# An antibody Fv against a T9SS C-terminal domain from Mariniphaga sediminis

The site on this T9SS C-terminal target domain-containing protein poses a mixed chemical problem. Its strands expose aromatic and aliphatic side chains right beside a cluster of glutamates, so a binder has to cover a greasy surface while accommodating negative charge. Nothing here is measured: all structures and effects on binding come from computational prediction.

Target: MVFFSSASQKIQMRANDQDGTMAVSLFSPGGQLVRQNTLRSTGRNGLVDIFCTRGLSPGLYLVAIEMEKEIQCSKIVIFK

Starting Fv: VH: EVQLVESGGGLVQPGGSLRLSCAASGYDYNVGAMHWVRQAPGKGLEWVGYNYPAIDISNYNEKFKGRFTISSDKSKNTAYLQMNSLRAEDTAVYYCSRQELLGNIFYWGQGTLVTVSS VL: DIQMTQSPSSLSASVGDRVTITCRASQASSNNRAWYQQKPGKAPKLLIYSTSSLHTGVPSRFSGSGSGTDFTLTISSLQPEDFATYYCQEDYNFRLTFGQGTKVEIK

Co-folded model of the target and the binder:
Amino acid sequence: MVFFSSASQKIQMRANDQDGTMAVSLFSPGGQLVRQNTLRSTGRNGLVDIFCTRGLSPGLYLVAIEMEKEIQCSKIVIFK
Amino acid sequence: EVQLVESGGGLVQPGGSLRLSCAASGYDYNVGAMHWVRQAPGKGLEWVGYNYPAIDISNYNEKFKGRFTISSDKSKNTAYLQMNSLRAEDTAVYYCSRQELLGNIFYWGQGTLVTVSS
Amino acid sequence: DIQMTQSPSSLSASVGDRVTITCRASQASSNNRAWYQQKPGKAPKLLIYSTSSLHTGVPSRFSGSGSGTDFTLTISSLQPEDFATYYCQEDYNFRLTFGQGTKVEIK
């Protein structure tokens, strides 16, 4: 699950039991790729920071998470 | 095995339009980005833009914005490059190239030639 | 906008020579750097990805290195099939930039 934390100004993911490398991408409301990162999921439960949202305008963003054979997409509202 | 096959190139008059296709196979089309890159005769490689099929977003080199449109048809595993208002300087071989994000590996088609001439 | 300066634009070398081709980016941006070989009438062939990783099937005489703004392709012992044009590439947020190319010719 992917969500925005206004308190920390971060986009976070709840890590589950899947272990592996992920490519994460953040698209702005205008469709521009504004952040991209490669993360390793450890399979431990908990919150993983995937993007810092400082310097980003409020609005609706798209998060894409790619794993070796699959992709997950989420809409996230960023606000201050 | 990843395979990319471009088609749709040919001779077109200045001011004309042409749509190129890139048929993809050997992987889940929704995973990764699809780029278009061109090469004018005797010149280097020039990035045109990409489509990210998973969320159907396209972005362009500013040089081509407004004249070229990049899209995908996921049901056919096919990317498209629609070129409008063509000029002689658009004469080039056009390649599609699939970017695999986890390794940052690029796979290339063989290219299709577009000639813009009276 | 990242500018890529590739040097030299051409070079002449003999079979067995050590060849080094350099690219300089205008800014230090990422590790997403690649090198391609291209022969006339053919699509670019990927040699090196992620700055220094050798692509499957590429001979071990090819190597890539670099950090910051500068990165290089080295051919340790040039072979007859290596006479071609070489391009560097950078990927920044899915936006691709290519060097101008280096033509490697037989001396």
């Amino acid at each position: 699950m992917v969500f925005f934390s206004s308190a920390s100004q971060k986009i976070q993911m709840r890590a589950n039991d899947q272990d592996g490398t992920m490519a994460v991408s953040l698209f702005s409301p205008g469709g521009q790729l504004v952040r991209q990162n490669t993360l390793r999921s450890t399979g431990r439960n908990g919150l993983v920071d995937i993007f810092c949202t400082r310097g980003l305008s409020p609005g609706l963003y798209l998060v894409a998470i790619e794993m070796e054979k699959e992709i997950q997409c989420s809409k996230i509202v960023i606000f201050k | 095995e990843v395979q990319l096959v471009e088609s749709g190139g040919g001779l077109v008059q200045p001011g004309g339009s042409l749509r190129l296709s890139c048929a993809a196979s050997g992987y889940d089309y929704n995973v990764g980005a699809m780029h278009w890159v061109r090469q004018a005769p005797g010149k280097g490689l020039e990035w045109v833009g990409y489509n990210y099929p998973a969320i159907d977003i396209s972005n362009y080199n500013e040089k081509f914005k407004g004249r070229f449109t990049i899209s995908s048809d996921k049901s056919k595993n096919t990317a498209y490059l629609q070129m409008n208002s063509l000029r002689a300087e658009d004469t080039a071989v056009y390649y599609c190239s699939r970017q695999e994000l986890l390794g940052n590996i690029f796979y290339w088609g063989q290219g299709t030639l577009v000639t813009v001439s009276s | 906008d990242i500018q890529m300066t590739q040097s030299p634009s051409s070079l002449s070398a003999s079979v067995g020579d050590r060849v080094t081709i350099t690219c300089r980016a205008s800014q230090a941006s990422s590790n997403n750097r690649a090198w391609y070989q291209q022969k006339p009438g053919k699509a670019p062939k990927l040699l090196i990805y992620s700055t220094s990783s050798l692509h499957t099937g590429v001979p071990s005489r090819f190597s890539g290195s670099g950090s910051g703004t500068d990165f290089t392709l080295t051919i340790s012992s040039l072979q007859p099939e290596d006479f071609a044009t070489y391009y560097c590439q950078e990927d920044y947020n899915f936006r691709l930039t290519f060097g101008q190319g280096t033509k490697v010719e037989i001396k």

Numbering is sequential along each chain and follows no antibody scheme. Binder residues carry HC (heavy chain) or LC (light chain), and unprefixed residues are the target's. Each variant is compared with the parent, the best design up to that point.

At the start, CDR-H2 covers Phe27, Leu62, Ala64, Ile71 and Cys73, while HC Tyr52 and the backbone of HC Gly32 hydrogen-bond to Glu66. CDR-H3 reaches Thr21 through Ala23 and Glu66 through Glu68, and CDR-L3 rests on Leu33.

## CDR-H3 and the surroundings of Glu66

After HC Leu102Phe and LC Phe94His, predicted affinity is much lower. HC Leu102 touches Thr21, Met22, Ala23, Met67 and Glu68, whereas phenylalanine reaches only Thr21, and neighboring HC Leu101 loses Ala23. LC His94 keeps the Leu33 contact. The rigid ring may fit poorly at the CDR-H3 tip, though the more polar histidine could also cost something.

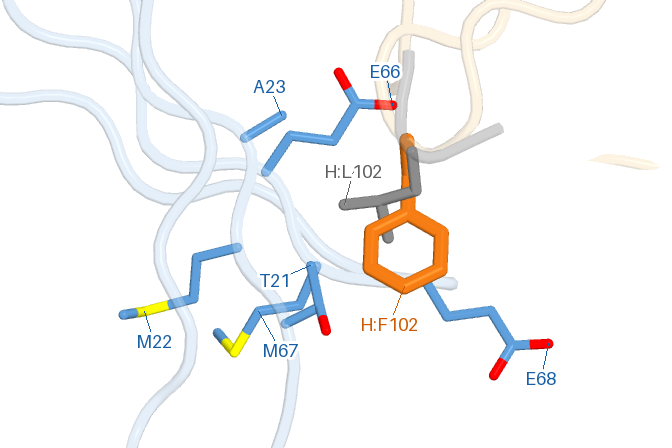
HC Leu102Phe near Thr21, Ala23 and Met67, with the old side chain gray, the new one orange and target residues blue. Throughout, dashed lines are the polar contacts of just the one model drawn; the description keeps to bonds found in a majority of the models.

The variant with HC Tyr52Ile and HC Leu101Arg is computed to be far worse than the parent. Arginine keeps the contacts with Ala23 and Glu66 and adds hydrogen bonds to Ser25, Gln36 and, through its backbone, Glu66. Isoleucine, however, retains only Phe27, giving up tyrosine's contacts with Ala64 and Ile71 and its bond to Glu66. The new polar contacts apparently cannot make up for that.

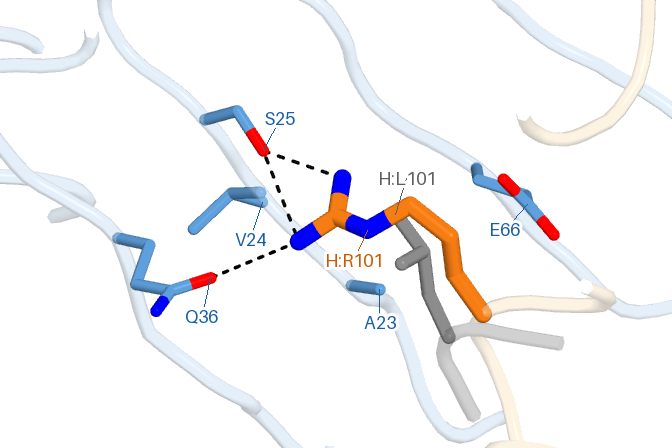
HC Leu101Arg with Ala23, Ser25, Gln36 and Glu66.

Against the parent, HC Asn30Asp likely ties on binding. Both side chains only graze Ile71, which may be why the added charge matters little. HC Tyr52 loses its own Ile71 contact without evident cost.

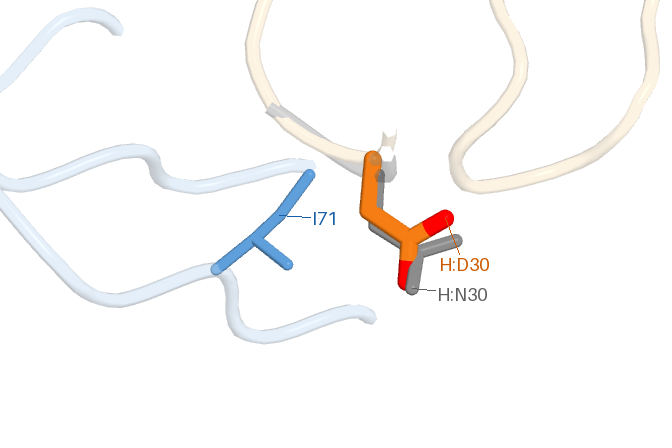
HC Asn30Asp beside Ile71.

The modelled interaction suffers badly with HC Tyr52Ile and HC Leu101Lys. This variant cannot be placed reliably on the target, so there are no new contacts to interpret. It shares the loss of tyrosine with the arginine variant, which casts suspicion on that change without isolating it.

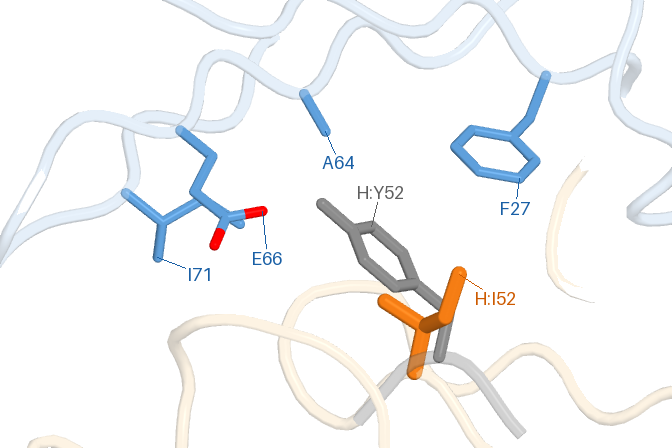
HC Tyr52Ile with Phe27, Ala64, Glu66 and Ile71.

With HC Gly32Asn and LC Phe94Leu in place, the binder is predicted to underperform the parent. Asparagine bonds to Glu66 in place of the glycine backbone and touches Ile71, while LC Leu94 adds Phe27 to its Leu33 contact. Meanwhile HC Tyr52 and HC Ala54 lose Ile71, and HC Ile55 loses Cys73. A side chain at HC position 32 may be nudging CDR-H2 off its hydrophobic patch.

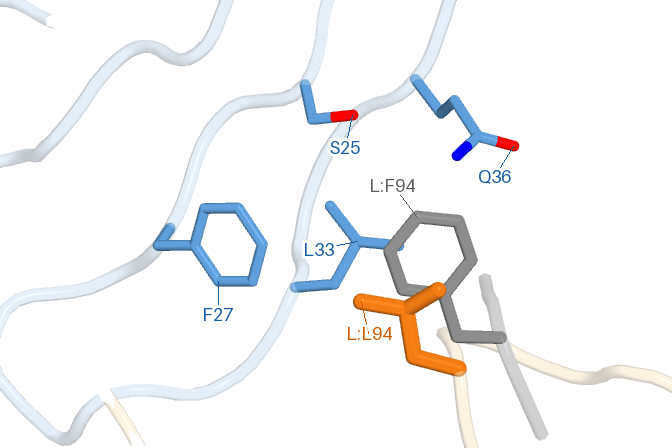
LC Phe94Leu with Phe27 and Leu33.

Introducing HC Leu102Thr and HC Gly103Thr is expected to raise binding, and this variant becomes the parent. HC Thr102 keeps only Thr21 and Met67 of leucine's partners, and HC position 103 has no lasting target contact before or after. HC Glu100 also ends up near the like-charged Glu66. These contacts do not explain the gain; the β-branched threonines might favor a suitable loop shape.

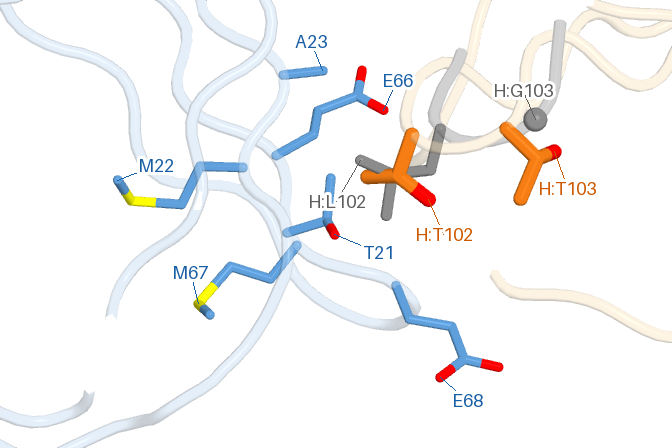
HC Leu102Thr and HC Gly103Thr near Thr21, Met67 and Glu68.

After HC Gly32Ala and HC Leu101Ile, predicted affinity falls steeply, and no dependable binding geometry emerges. In the parent both positions meet Glu66, glycine through its backbone and leucine through nonpolar contact. An added methyl group or an earlier branch could crowd that spot, but the two effects cannot be separated.

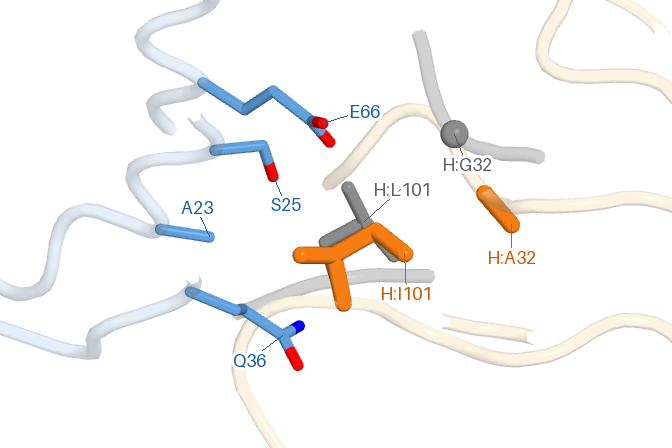
HC Leu101Ile and HC Gly32Ala near Ala23, Gln36 and Glu66.

## CDR-H2, CDR-L3 and the hydrophobic face

HC Tyr52Phe with HC Asn59Gln is computed to bind less well than the parent, and the Fv docks differently. HC Phe52 lies against Leu62, away from tyrosine's partners. HC Gln59 touches Ile71 and bonds to its backbone, whereas asparagine bonds to Gln32 and the Gly31 backbone. Disturbing both polar anchors plausibly lets the binder shift.

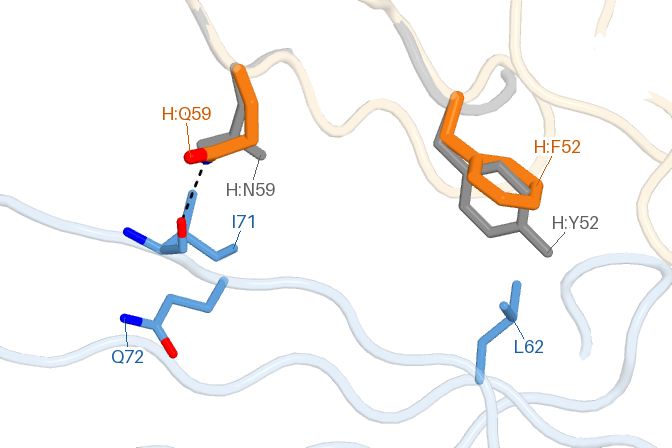
HC Tyr52Phe and HC Asn59Gln with Leu62, Ile71 and Gln72, the old binder overlaid on the new pose.

Compared with the parent, LC Asn93Leu likely makes no difference to binding. Leucine extends the contact from Leu33 to Val34 and Arg35, but this wider coverage is not enough by itself, and the parent stays.

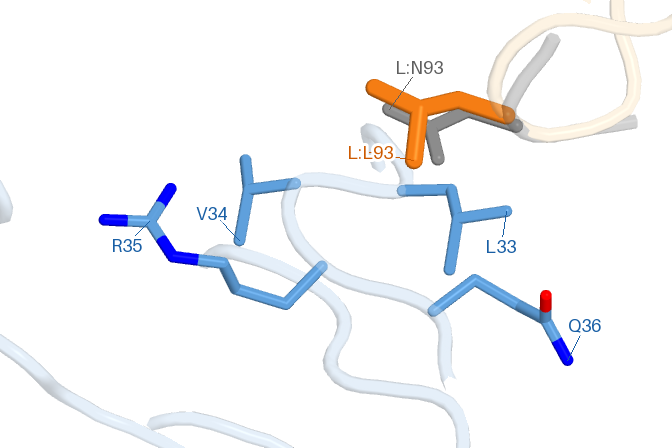
LC Asn93Leu along Leu33, Val34 and Arg35.

The predicted interaction suffers heavily with HC Gly32Asn and LC Arg95Leu. Asparagine again replaces glycine's backbone bond to Glu66 with one of its own, and leucine loses arginine's faint contact with Gln32. Such small differences leave the size of the drop unexplained. Every variant replacing HC Gly32 fares worse, though always alongside another change.

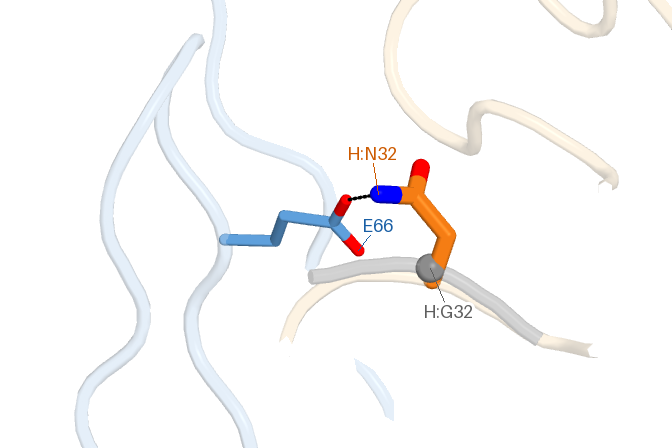
HC Gly32Asn beside Glu66.

With HC Tyr50Trp and HC Ala54Val in place, the modelled binder falls behind the parent. Tryptophan settles against Phe27, which tyrosine only brushes, and valine adds Cys73 to the Ile71 contact. Around Glu66, HC Val31 and HC Leu101 gain contacts while HC Tyr52 loses its close packing. Extra bulk on either side may unseat that tyrosine.

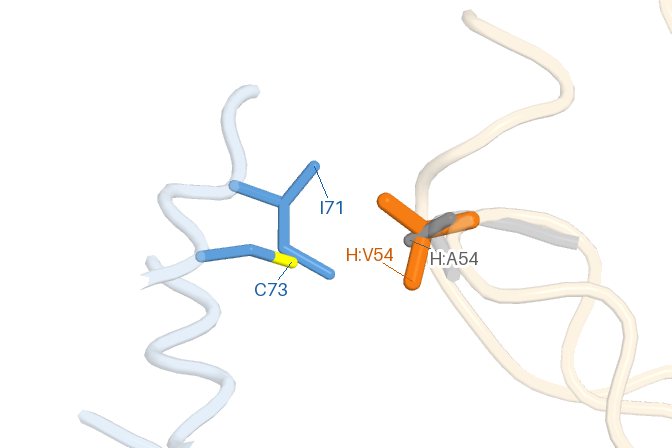
HC Ala54Val with Ile71 and Cys73.

Introducing LC Asn93Leu together with LC Phe94Met is predicted to strengthen binding, and both are carried forward. Leucine again spans Leu33, Val34 and Arg35, and methionine touches Leu33 and Gln36, as the parent's phenylalanine does. HC Glu100 is no longer close to Glu66. Since leucine alone ties, the gain seems to need methionine, alone or in partnership; its flexible chain may adapt better to this surface than a ring.

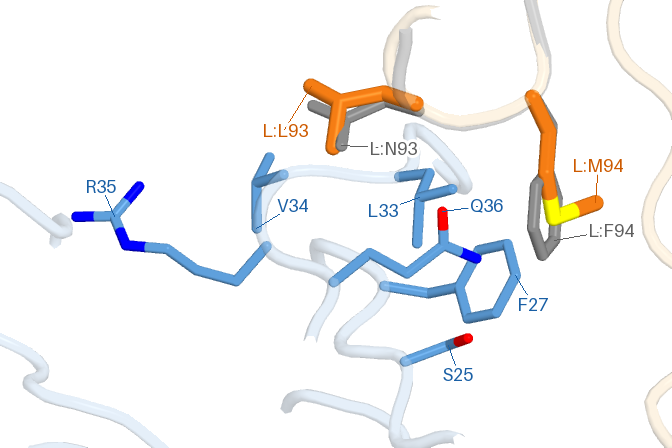
LC Asn93Leu and LC Phe94Met with Leu33, Val34, Arg35 and Gln36.

After HC Tyr52Phe alone, computed affinity is far lower. The ring still meets Phe27, Ala64 and Ile71, but the hydrogen bond to Glu66 disappears, and LC Met94 loses Gln36. Only a hydroxyl group is removed, so this is strong evidence that its bond to the carboxylate matters. That reading also fits the earlier variants lacking this tyrosine.

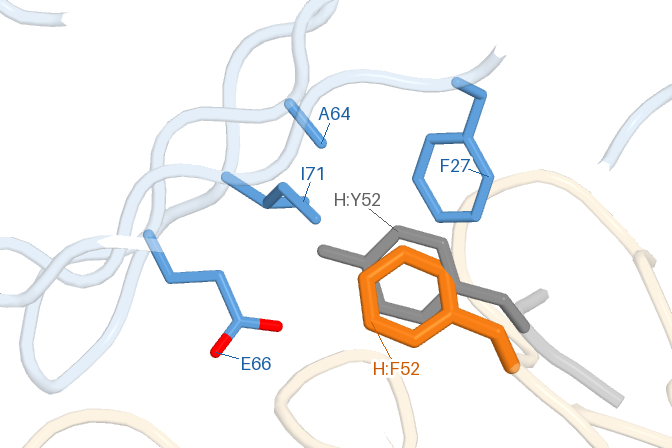
HC Tyr52Phe with Phe27, Ala64, Glu66 and Ile71.

## The Glu66 to Ile71 edge and its neighbors

Set against the parent, HC Asn30Ser likely binds about equally well. Serine skims Ile71 just as asparagine and aspartate do, suggesting that this peripheral position is indifferent among small polar residues.

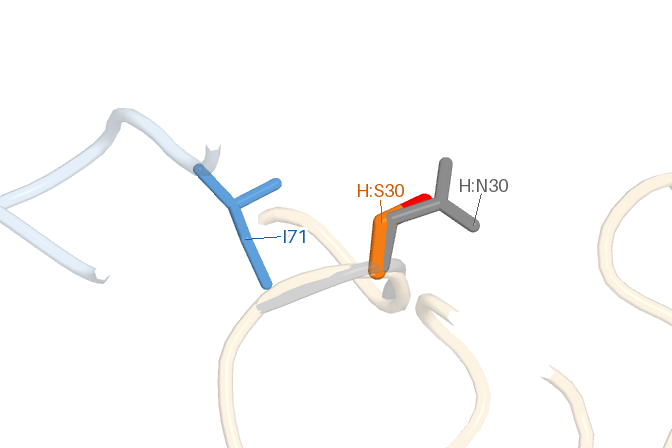
HC Asn30Ser beside Ile71.

The modelled interaction benefits from HC Glu100Ser, which joins the parent. Glutamate has only a marginal contact with Glu68, and serine a marginal one with Glu66. With no new bond to credit, the probable cause is removal of a negative charge facing the target's glutamates. Electrostatic repulsion does not require close contact.

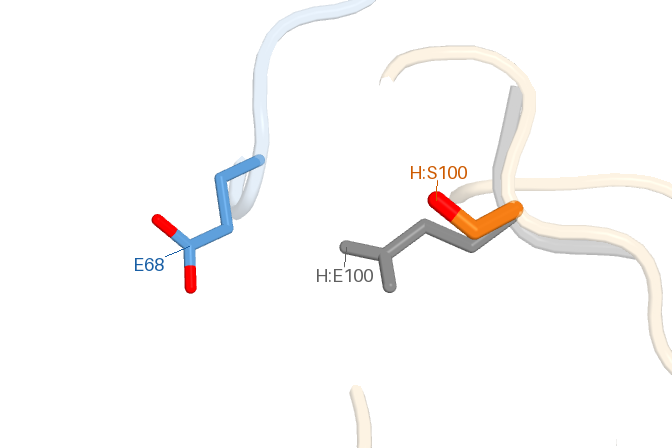
HC Glu100Ser near Glu68.

With HC Leu101Val and LC Leu93Val in place, the binder is expected to underperform the parent. HC Val101 keeps the Glu66 contacts and adds Ala23, while HC Thr102 trades Met67 for a bond to the Glu66 backbone. LC Val93 is too short to hold Val34 and Arg35 and keeps only Leu33. Either the lost reach or the rearranged CDR-H3 could be responsible.

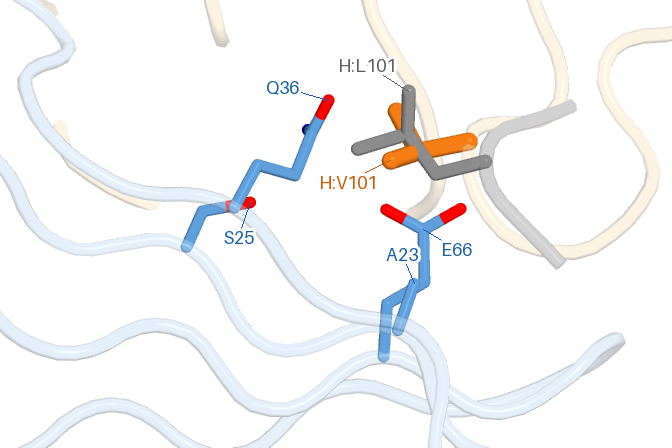
HC Leu101Val with Ala23, Ser25, Gln36 and Glu66.

Introducing HC Asp28Asn and HC Ile55Leu raises predicted binding, and both are kept. Aspartate hardly reaches Lys69, whereas asparagine hydrogen-bonds to its backbone and removes another negative charge near the acidic edge. Leucine covers Phe27, Leu62 and Cys73 as isoleucine does. HC Val31 gains Ile71, and LC Met94 gains Phe27. The amide and a better hydrophobic fit may both contribute, but neither is tested alone.

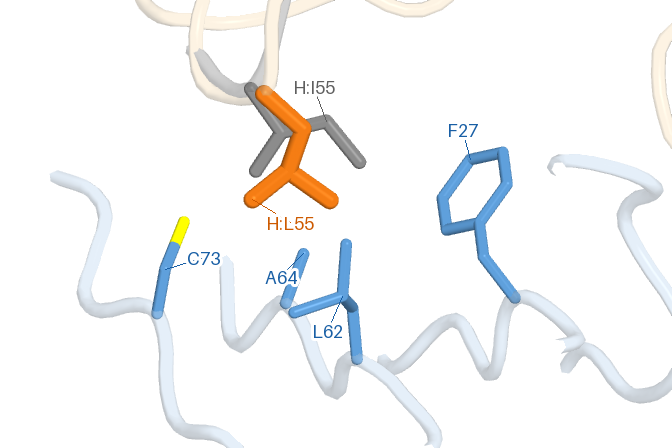
HC Ile55Leu with Phe27, Leu62, Ala64 and Cys73.

## The resulting Fv

The best design carries HC Asp28Asn, HC Ile55Leu, HC Glu100Ser, HC Leu102Thr, HC Gly103Thr, LC Asn93Leu and LC Phe94Met. It is predicted to bind far better than the starting Fv, with a confidently modelled interface.

Final Fv: VH: EVQLVESGGGLVQPGGSLRLSCAASGYNYNVGAMHWVRQAPGKGLEWVGYNYPALDISNYNEKFKGRFTISSDKSKNTAYLQMNSLRAEDTAVYYCSRQSLTTNIFYWGQGTLVTVSS VL: DIQMTQSPSSLSASVGDRVTITCRASQASSNNRAWYQQKPGKAPKLLIYSTSSLHTGVPSRFSGSGSGTDFTLTISSLQPEDFATYYCQEDYLMRLTFGQGTKVEIK

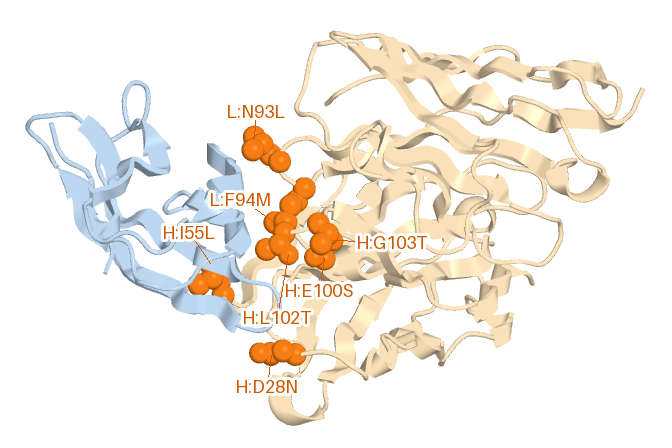
The whole final complex, with the target pale blue, the binder pale orange and side chains that differ from the start as orange spheres.

## What this target wants

The predictions favor HC Tyr52 at the center, with its ring against Phe27, Ala64 and Ile71 and its hydroxyl bonded to Glu66. They also favor keeping HC Gly32 and HC Leu101 beside Glu66, and HC Asn59 bonded to Gly31 and Gln32, although these three are only ever changed in pairs with other residues.

The hydrophobic face is best served by moderate aliphatic side chains: HC Ala54, HC Leu55 and HC Ile57 over the patch around Phe27 and Ile71, with LC Leu93 and LC Met94 around Leu33. Along the acidic edge, the preference is for neutral polar residues, namely HC Ser100, HC Asn28 and the threonine pair at HC positions 102 and 103. HC position 30 tolerates asparagine, aspartate or serine.

The clearest things to avoid are loss of the HC Tyr52 hydroxyl and a glutamate at HC position 100. On weaker evidence, the predictions also disfavor a side chain at HC position 32, an aromatic ring at HC position 102 and added bulk at HC positions 50 and 54. Extra contacts alone are a poor guide here, since several variants gain them and still lose predicted affinity.